Client: My target is a lipocalin-like domain-containing protein from Bacteroidota, possibly just one domain of it: MSNSLVGQWRADVNDNSTMNLYGDIIMEFQPNGNLIYTVFEEGNKSIIYLNYEIVDNYLITDQPSEPKKEITAFRLVDSTLELNYDGNKSVFIRIK

The starting binder is this nanobody: DVQLVESGGGLVHPGGSLRLSCAASGRTSIIYATGWFRQAPGKDREFVAAIILSSGRTYYADSVQGRFTISRDNDKNSVYLQMNSLKPEDTAVYYCAALKKKLFIAEEQFYAYWGRGTQVTVSS

In silico complex, binder last:
Amino acid sequence: MSNSLVGQWRADVNDNSTMNLYGDIIMEFQPNGNLIYTVFEEGNKSIIYLNYEIVDNYLITDQPSEPKKEITAFRLVDSTLELNYDGNKSVFIRIK
Amino acid sequence: DVQLVESGGGLVHPGGSLRLSCAASGRTSIIYATGWFRQAPGKDREFVAAIILSSGRTYYADSVQGRFTISRDNDKNSVYLQMNSLKPEDTAVYYCAALKKKLFIAEEQFYAYWGRGTQVTVSS
Repeated sequence: MSNSLVGQWRADVNDNSTMNLYGDIIMEFQPNGNLIYTVFEEGNKSIIYLNYEIVDNYLITDQPSEPKKEITAFRLVDSTLELNYDGNKSVFIRIK
Repeated sequence: DVQLVESGGGLVHPGGSLRLSCAASGRTSIIYATGWFRQAPGKDREFVAAIILSSGRTYYADSVQGRFTISRDNDKNSVYLQMNSLKPEDTAVYYCAALKKKLFIAEEQFYAYWGRGTQVTVSS
């Protein structure tokens, strides 16, 4: 079963608030509920595995080693994914 | 750059309390969250608690939930860790650290700035 977030999304490097809050990352949402973060920082690449769930316009993410789940509001417009976390709007562009 | 200085460590009896402080200086506006980690002799450094400076949202490791309270005073660029009901197992060097981006709060690899640590010893 697929949902509207399935695919790969890269942080919009031209959006200052996104780069300040998240930096250069790729999120891959898989149909099975797996979410893969790829974090690019100072020539390094880190891969973090999470689970995700969608409830209405909320993205709920859970990394087992983290103390609690994170809840982020989202909005999809064509190939743009907007996240709103604690009033901070971030922009991601679909790349697959 | 950001500099972090811990204070408030010491020796305390089991069941006692201590309050740790983490004072930040420099470019403090870039700090998204401040966290506390601890390292006991012979063990890996582990997450203790963290607070997001803008929202005040707090996070705790299971081992300290209900006993420790993290708080902030943004006007003083300081974060505090109130440690109650201390146990011998809480004995460790406690480090404060700063996270610049919304990444993973319990993952020390993403914390960019670290203090030198303050010793906490819980002993009879």

How does it sit?

Consultant: Numbering sequentially along each chain, not by an antibody scheme, CDR3 makes most of the contacts. Its Lys101 and Lys102 lie against target residues 19 to 23, while Leu103, Phe104 and Phe110 cover a largely hydrophobic face of the target's strands. In CDR2, Arg57 pairs with target Asp86, and Tyr59 hydrogen-bonds to target Glu70 and Tyr85. All structures and effects here are computed, not measured in experiments.

Client: In the first round, CDR3's Leu103 rests on target Val39. Does p.Leu103Tyr leave binding intact?

Consultant: Yes, and it is predicted to improve it, so this becomes the running best. Tyrosine keeps Val39 and also reaches target Glu41. A longer side chain with a polar tip probably suits this border between greasy and charged surface.

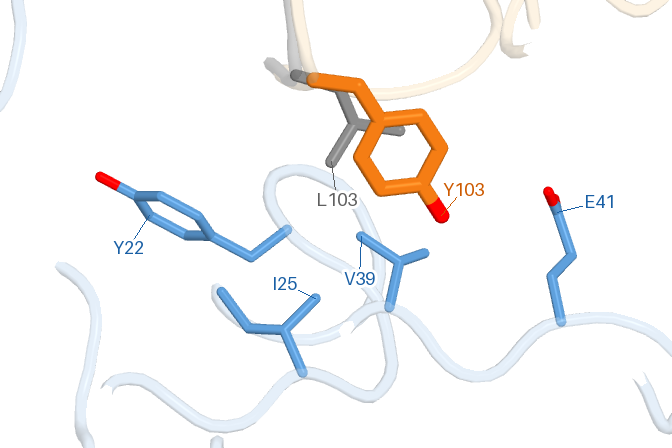
Binder p.Leu103Tyr near target Val39 and Glu41, with the old side chain gray, the new one orange and target residues blue. Dashes in these pictures mark polar contacts in a single prediction; the text counts only contacts that most of the models share.

Client: Ala106, in CDR3, makes a backbone hydrogen bond to target Glu66. Tell me what p.Ala106Ser does to affinity.

Consultant: It lowers the predicted affinity, so alanine stays. Serine keeps that bond and adds another to Glu66, but binder Lys100 loses a salt bridge to target Glu41. That loss may outweigh the gain.

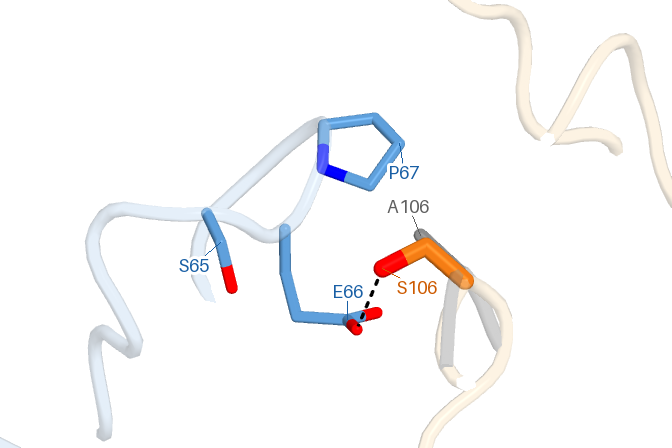
Binder p.Ala106Ser beside target Ser65, Glu66 and Pro67.

Client: Neighbouring Ile105 also bonds to target Glu66 through its backbone, and leans on target Pro67. Would p.Ile105Pro tighten or loosen the grip?

Consultant: Tighten it, by prediction, and the mutation is kept. Proline makes no lasting target contact, but the interface shifts. Binder Tyr60 gains a backbone bond with Glu66 and Tyr59 settles against target Gln63, while contacts with target Lys68 and the Lys100 salt bridge go. Proline restricts the backbone, so it may shape CDR3 for a better overall fit.

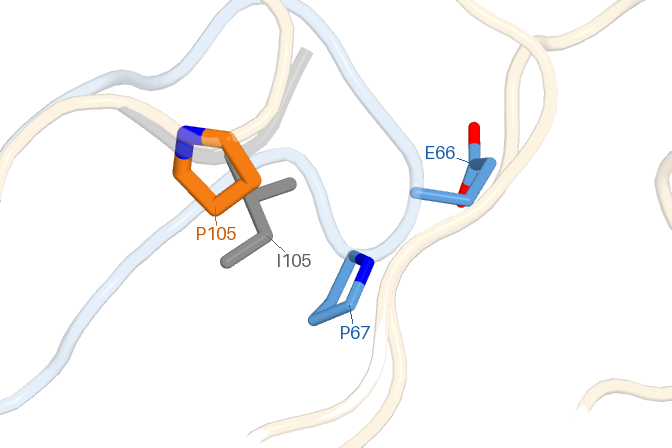
Binder p.Ile105Pro with target Glu66 and Pro67.

Client: Binder Tyr59 touches target Gln63 and bonds to Glu70 and Tyr85; binder Phe104 sits on target Tyr37, Ile48 and Leu50. How is the thermodynamic favourability of binding affected by p.Tyr59Ser with p.Phe104Leu?

Consultant: It goes down sharply in the prediction, and both are discarded. No reliable binding arrangement emerges. Shrinking two aromatic side chains plausibly leaves gaps, but I cannot divide the blame.

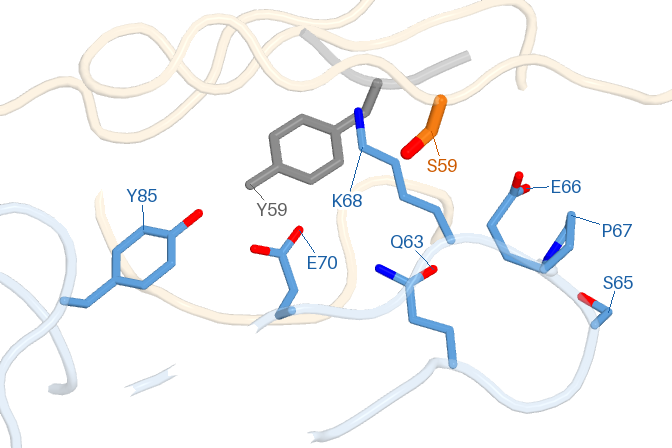
Binder p.Tyr59Ser, one of the round's two mutations, near target Gln63, Glu70 and Tyr85.

Client: CDR3's Lys102 shares a backbone bond with target Leu21 and lies against Leu21, Tyr22 and Tyr85. Would the p.Lys102Met variant outcompete the running best?

Consultant: No, it is predicted to lose badly, so lysine stays. The model cannot place this variant with confidence. Methionine offers a similar length without the charge, suggesting that the positive tip matters near the target's acidic and aromatic residues.

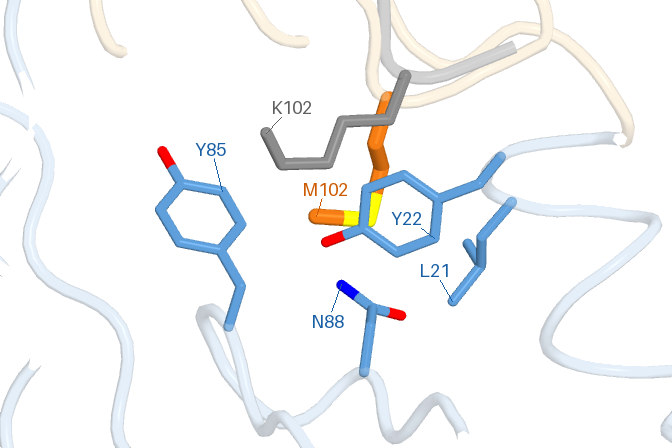
Binder p.Lys102Met among target Leu21, Tyr22 and Tyr85.

Client: Ile52, in CDR2, has no consistent target contact. How does p.Ile52Glu alter the way the binder recognises the target?

Consultant: Predicted recognition improves, giving a new running best. Glutamate lies against target Tyr85 and hydrogen-bonds to it, despite the like charge of target Asp86 nearby. Binder Lys102 gains a salt bridge to target Glu70 and Tyr103 a hydrogen bond to target Glu41, though Tyr59 loses its Glu70 bond. Engaging Tyr85 probably helps seat the binder.

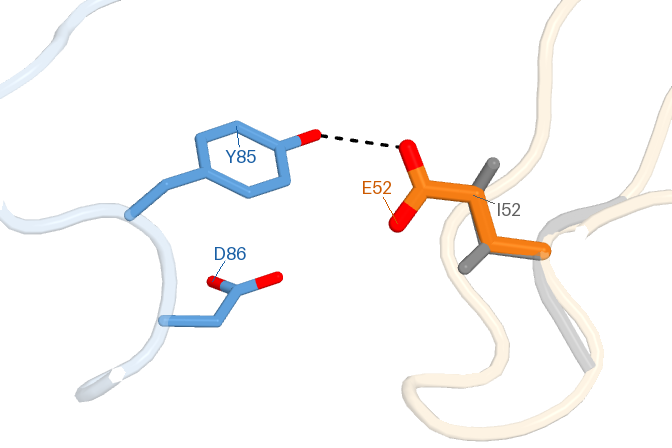
Binder p.Ile52Glu beside target Tyr85 and Asp86.

Client: Binder Glu52 and Arg57 now both touch and bond to target Tyr85, and Arg57 pairs with target Asp86. Does p.Glu52Lys with p.Arg57Thr leave binding intact?

Consultant: No, it severely impairs predicted binding, and neither is kept. Lysine still bonds to Tyr85 but no longer lies against it, and threonine only grazes target Lys68. Binder Tyr59 also loses its Tyr85 bond, and Tyr60 its bond with target Glu66. The cluster around Tyr85 seems to unravel, though either mutation could be responsible.

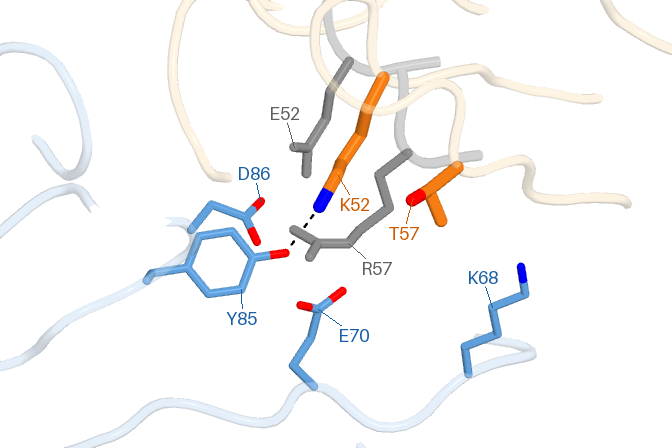
Binder p.Glu52Lys and p.Arg57Thr with target Lys68, Glu70, Tyr85 and Asp86.

Client: Binder Tyr103 covers target Val39 and Glu41, hydrogen-bonding to the latter. Tell me what the reversion p.Tyr103Leu does to affinity.

Consultant: It lowers the computed affinity greatly, so tyrosine remains. Leucine touches only Val39, and binder Tyr59 loses its bond to target Tyr85. Like the first round, this suggests that reaching Glu41 matters.

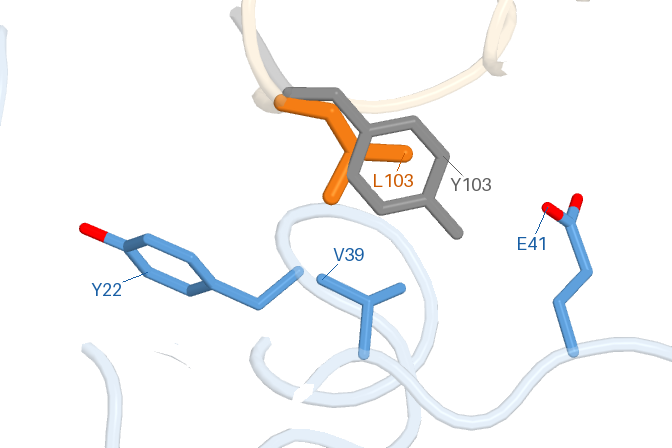
Binder p.Tyr103Leu near target Tyr22, Val39 and Glu41.

Client: CDR2's Ser55 just brushes target Asp86. CDR3's Lys101 bonds to the backbone of target Met19 and rests on Gly23. Would p.Ser55His with p.Lys101Thr tighten or loosen the grip?

Consultant: Loosen it greatly, the model says, so both are dropped. It finds no dependable placement. Threonine may be too short to reach Met19, or histidine may crowd the Asp86 region; this pair cannot tell us which.

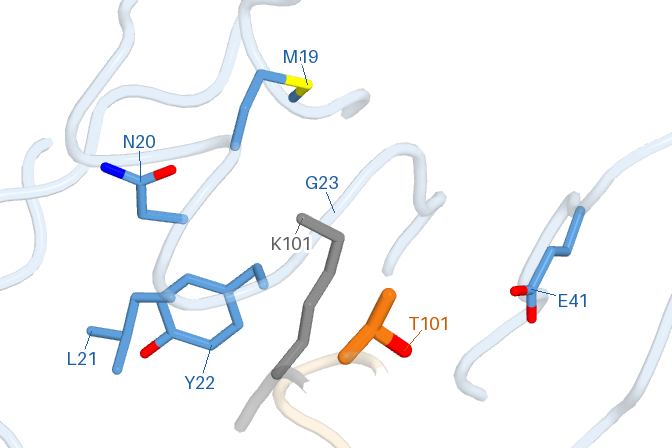
Binder p.Lys101Thr, one of the round's two mutations, near target Met19, Leu21 and Gly23.

Client: Binder Ala106 now rests on target Pro64. How is the favourability of binding affected by p.Ala106Ser in this setting?

Consultant: It is essentially unaffected in the prediction, and alanine is retained. Serine makes only glancing contact with Pro64. Its hydroxyl brings no benefit in either setting, and the earlier penalty apparently depends on the surroundings.

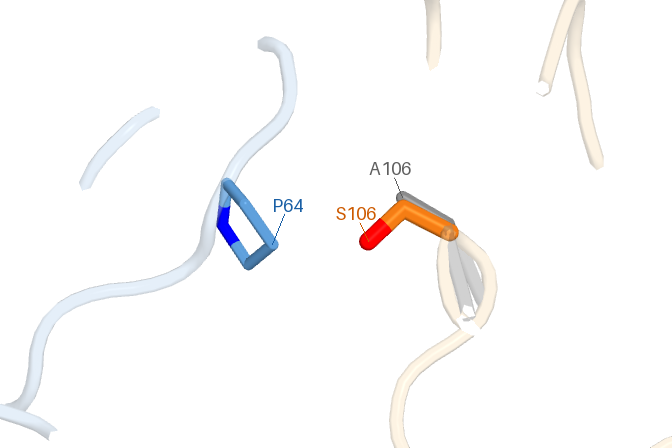
Binder p.Ala106Ser beside target Pro64.

Client: In CDR3, Leu99 has no stable target contact and Glu107 lies on target Ile48. Would the variant with p.Leu99Gln and p.Glu107Met outcompete the running best?

Consultant: Yes, the predictions suggest it would, and both are carried forward. Glutamine stays off the target, methionine keeps Ile48, and binder Glu52 is now near the like-charged target Glu70. The contacts hardly explain the gain. Methionine may suit a hydrophobic neighbour better than glutamate does, but neither mutation is isolated.

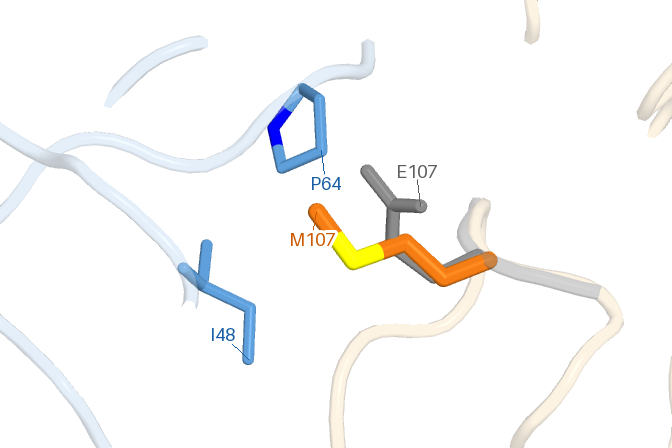
Binder p.Glu107Met, one of the round's two mutations, with target Ile48 and Pro64.

Client: CDR2's Thr58 only skims target Glu66 and Pro67. How does p.Thr58Val alter recognition?

Consultant: Predicted recognition is about the same, so threonine stays. Valine skims the same residues. Swapping a hydroxyl for a methyl probably matters little with so little contact.

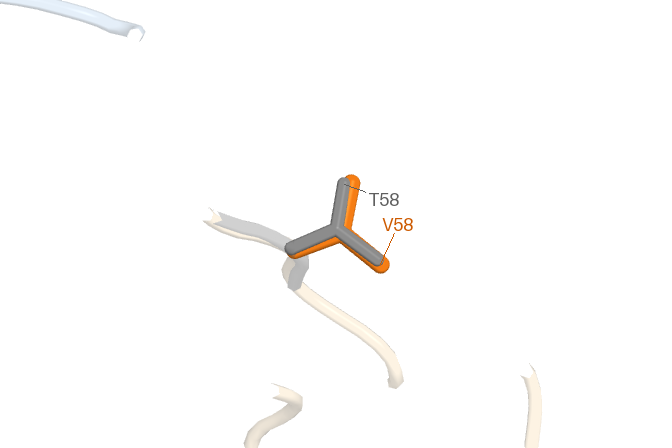
Binder p.Thr58Val, with no target residue close enough to be drawn.

Client: Binder Tyr59 touches target Gln63 and bonds to Tyr85, while binder Lys100 now pairs with target Glu42. Does p.Tyr59Asn with p.Lys100Ile leave binding intact?

Consultant: No, predicted binding is heavily impaired, and both are rejected. Asparagine merely grazes target Glu66, and isoleucine target Asn20. Binder Asp62, Gln65 and Ala106 also lose their holds on target Lys68, Glu66 and Pro64, respectively. Both rounds that shorten Tyr59 fare badly, hinting that its reach matters, but each includes a second mutation.

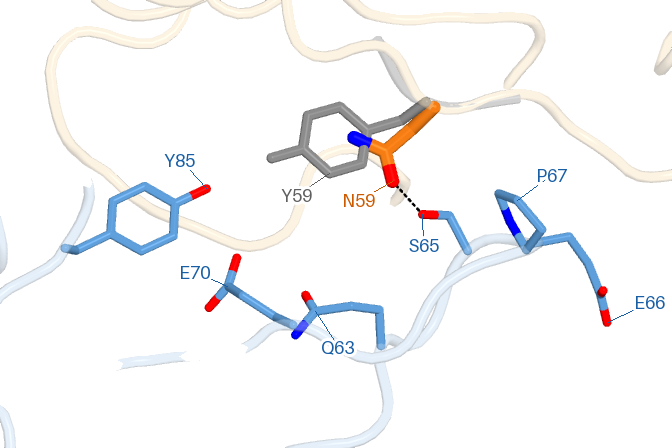
Binder p.Tyr59Asn, one of the round's two mutations, near target Gln63, Glu66 and Tyr85.

Client: Binder Arg57 still engages target Tyr85 and Asp86. Tell me what p.Arg57Lys does to affinity.

Consultant: It leaves predicted affinity roughly unchanged, and arginine stays. Lysine gives up those contacts for a salt bridge to target Glu70, and binder Glu52 no longer sits close to Asp86. A long positive side chain can apparently use either acid.

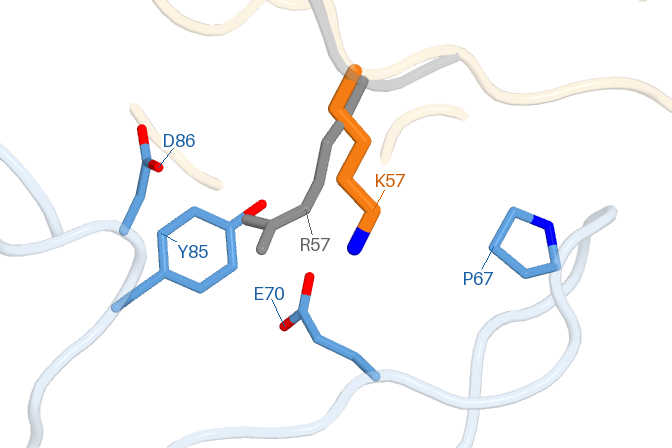
Binder p.Arg57Lys with target Glu70, Tyr85 and Asp86.

Client: Binder Glu52 lies against target Tyr85 and bonds to it, close to target Glu70 and Asp86. Would p.Glu52Lys alone tighten or loosen the grip?

Consultant: It is predicted to loosen it drastically, so glutamate stays. No convincing complex emerges, although the nearby acids might seem to invite lysine. Perhaps another positive charge conflicts with binder Lys102 or Arg57. This mutation could by itself account for the earlier setback with p.Arg57Thr.

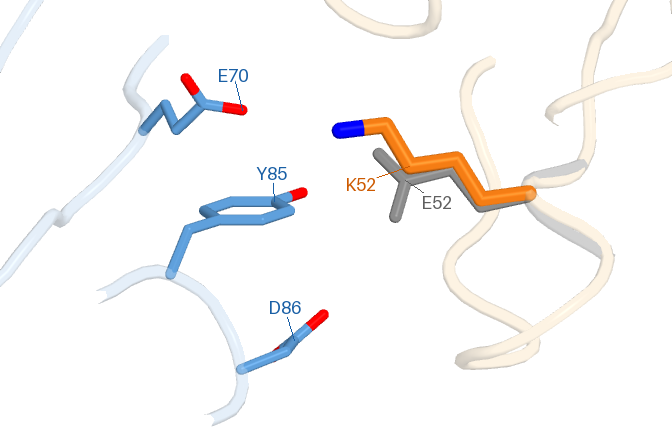
Binder p.Glu52Lys, laid onto the earlier design's pose, near target Glu70, Tyr85 and Asp86.

Client: With Glu52 still against target Tyr85, how is the favourability of binding affected by p.Glu52Tyr?

Consultant: It is about unchanged in the model, so the running best stands. Tyrosine lies against Tyr85 without the hydrogen bond or the neighbouring like charges. Binder Tyr59 regains its bond to target Glu70 while Lys102 loses its salt bridge there. Negative charge therefore seems unnecessary: glutamate and tyrosine both nestle against Tyr85, which isoleucine and lysine are not seen to do.

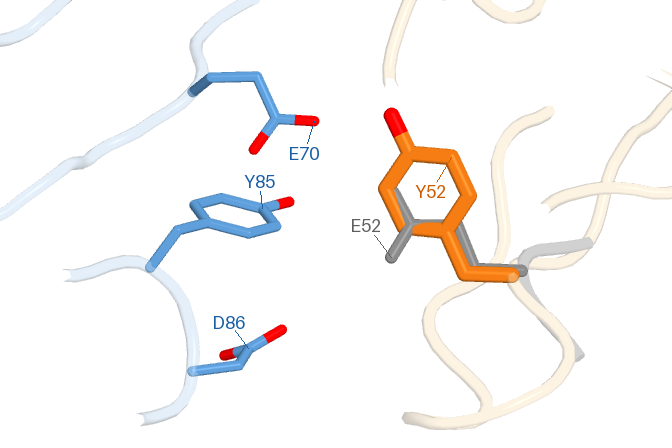
Binder p.Glu52Tyr beside target Glu70, Tyr85 and Asp86.

Client: Which design is best overall?

Consultant: The one carrying p.Ile52Glu, p.Leu99Gln, p.Leu103Tyr, p.Ile105Pro and p.Glu107Met. It is predicted to bind far better than the start, with a confidently modelled interface. Its sequence is: DVQLVESGGGLVHPGGSLRLSCAASGRTSIIYATGWFRQAPGKDREFVAAIELSSGRTYYADSVQGRFTISRDNDKNSVYLQMNSLKPEDTAVYYCAAQKKKYFPAMEQFYAYWGRGTQVTVSS

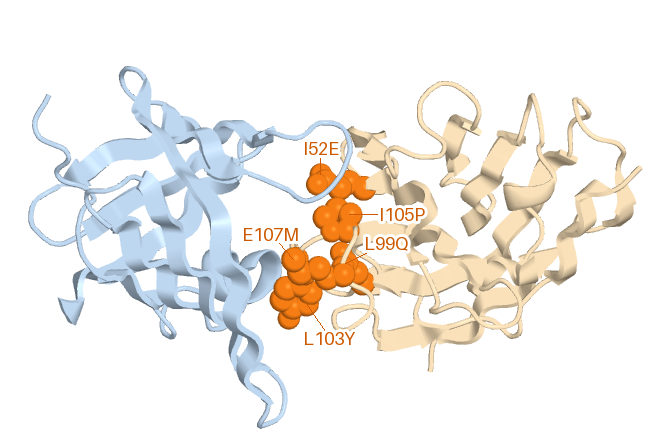
The final complex, target pale blue and binder pale orange, with side chains that differ from the start as orange spheres.

Client: So what does this target want from a binder?

Consultant: The predictions favor a CDR3 that covers the target's strand face. Tyr103 spans target Val39 and Glu41, and Phe104 and Phe110 lie on the hydrophobic patch around target Ile48, though neither phenylalanine is tested alone. Proline is favored at binder position 105, apparently for loop shape, and Gln99 and Met107 help as a pair.

Around target Tyr85, Glu70 and Asp86, they favor lysine at binder position 102, glutamate or tyrosine at 52, arginine or lysine at 57 and, less certainly, tyrosine at 59. Binder Lys100 and Lys101 look worth keeping, on evidence from paired mutations only.

They argue against lysine at 52, methionine at 102 and leucine at 103, while serine at 106 and valine at 58 offer no predicted gain. Above all, avoid choosing a charge from the nearest target residue alone: this acidic patch accepts glutamate at 52 in the models and rejects lysine.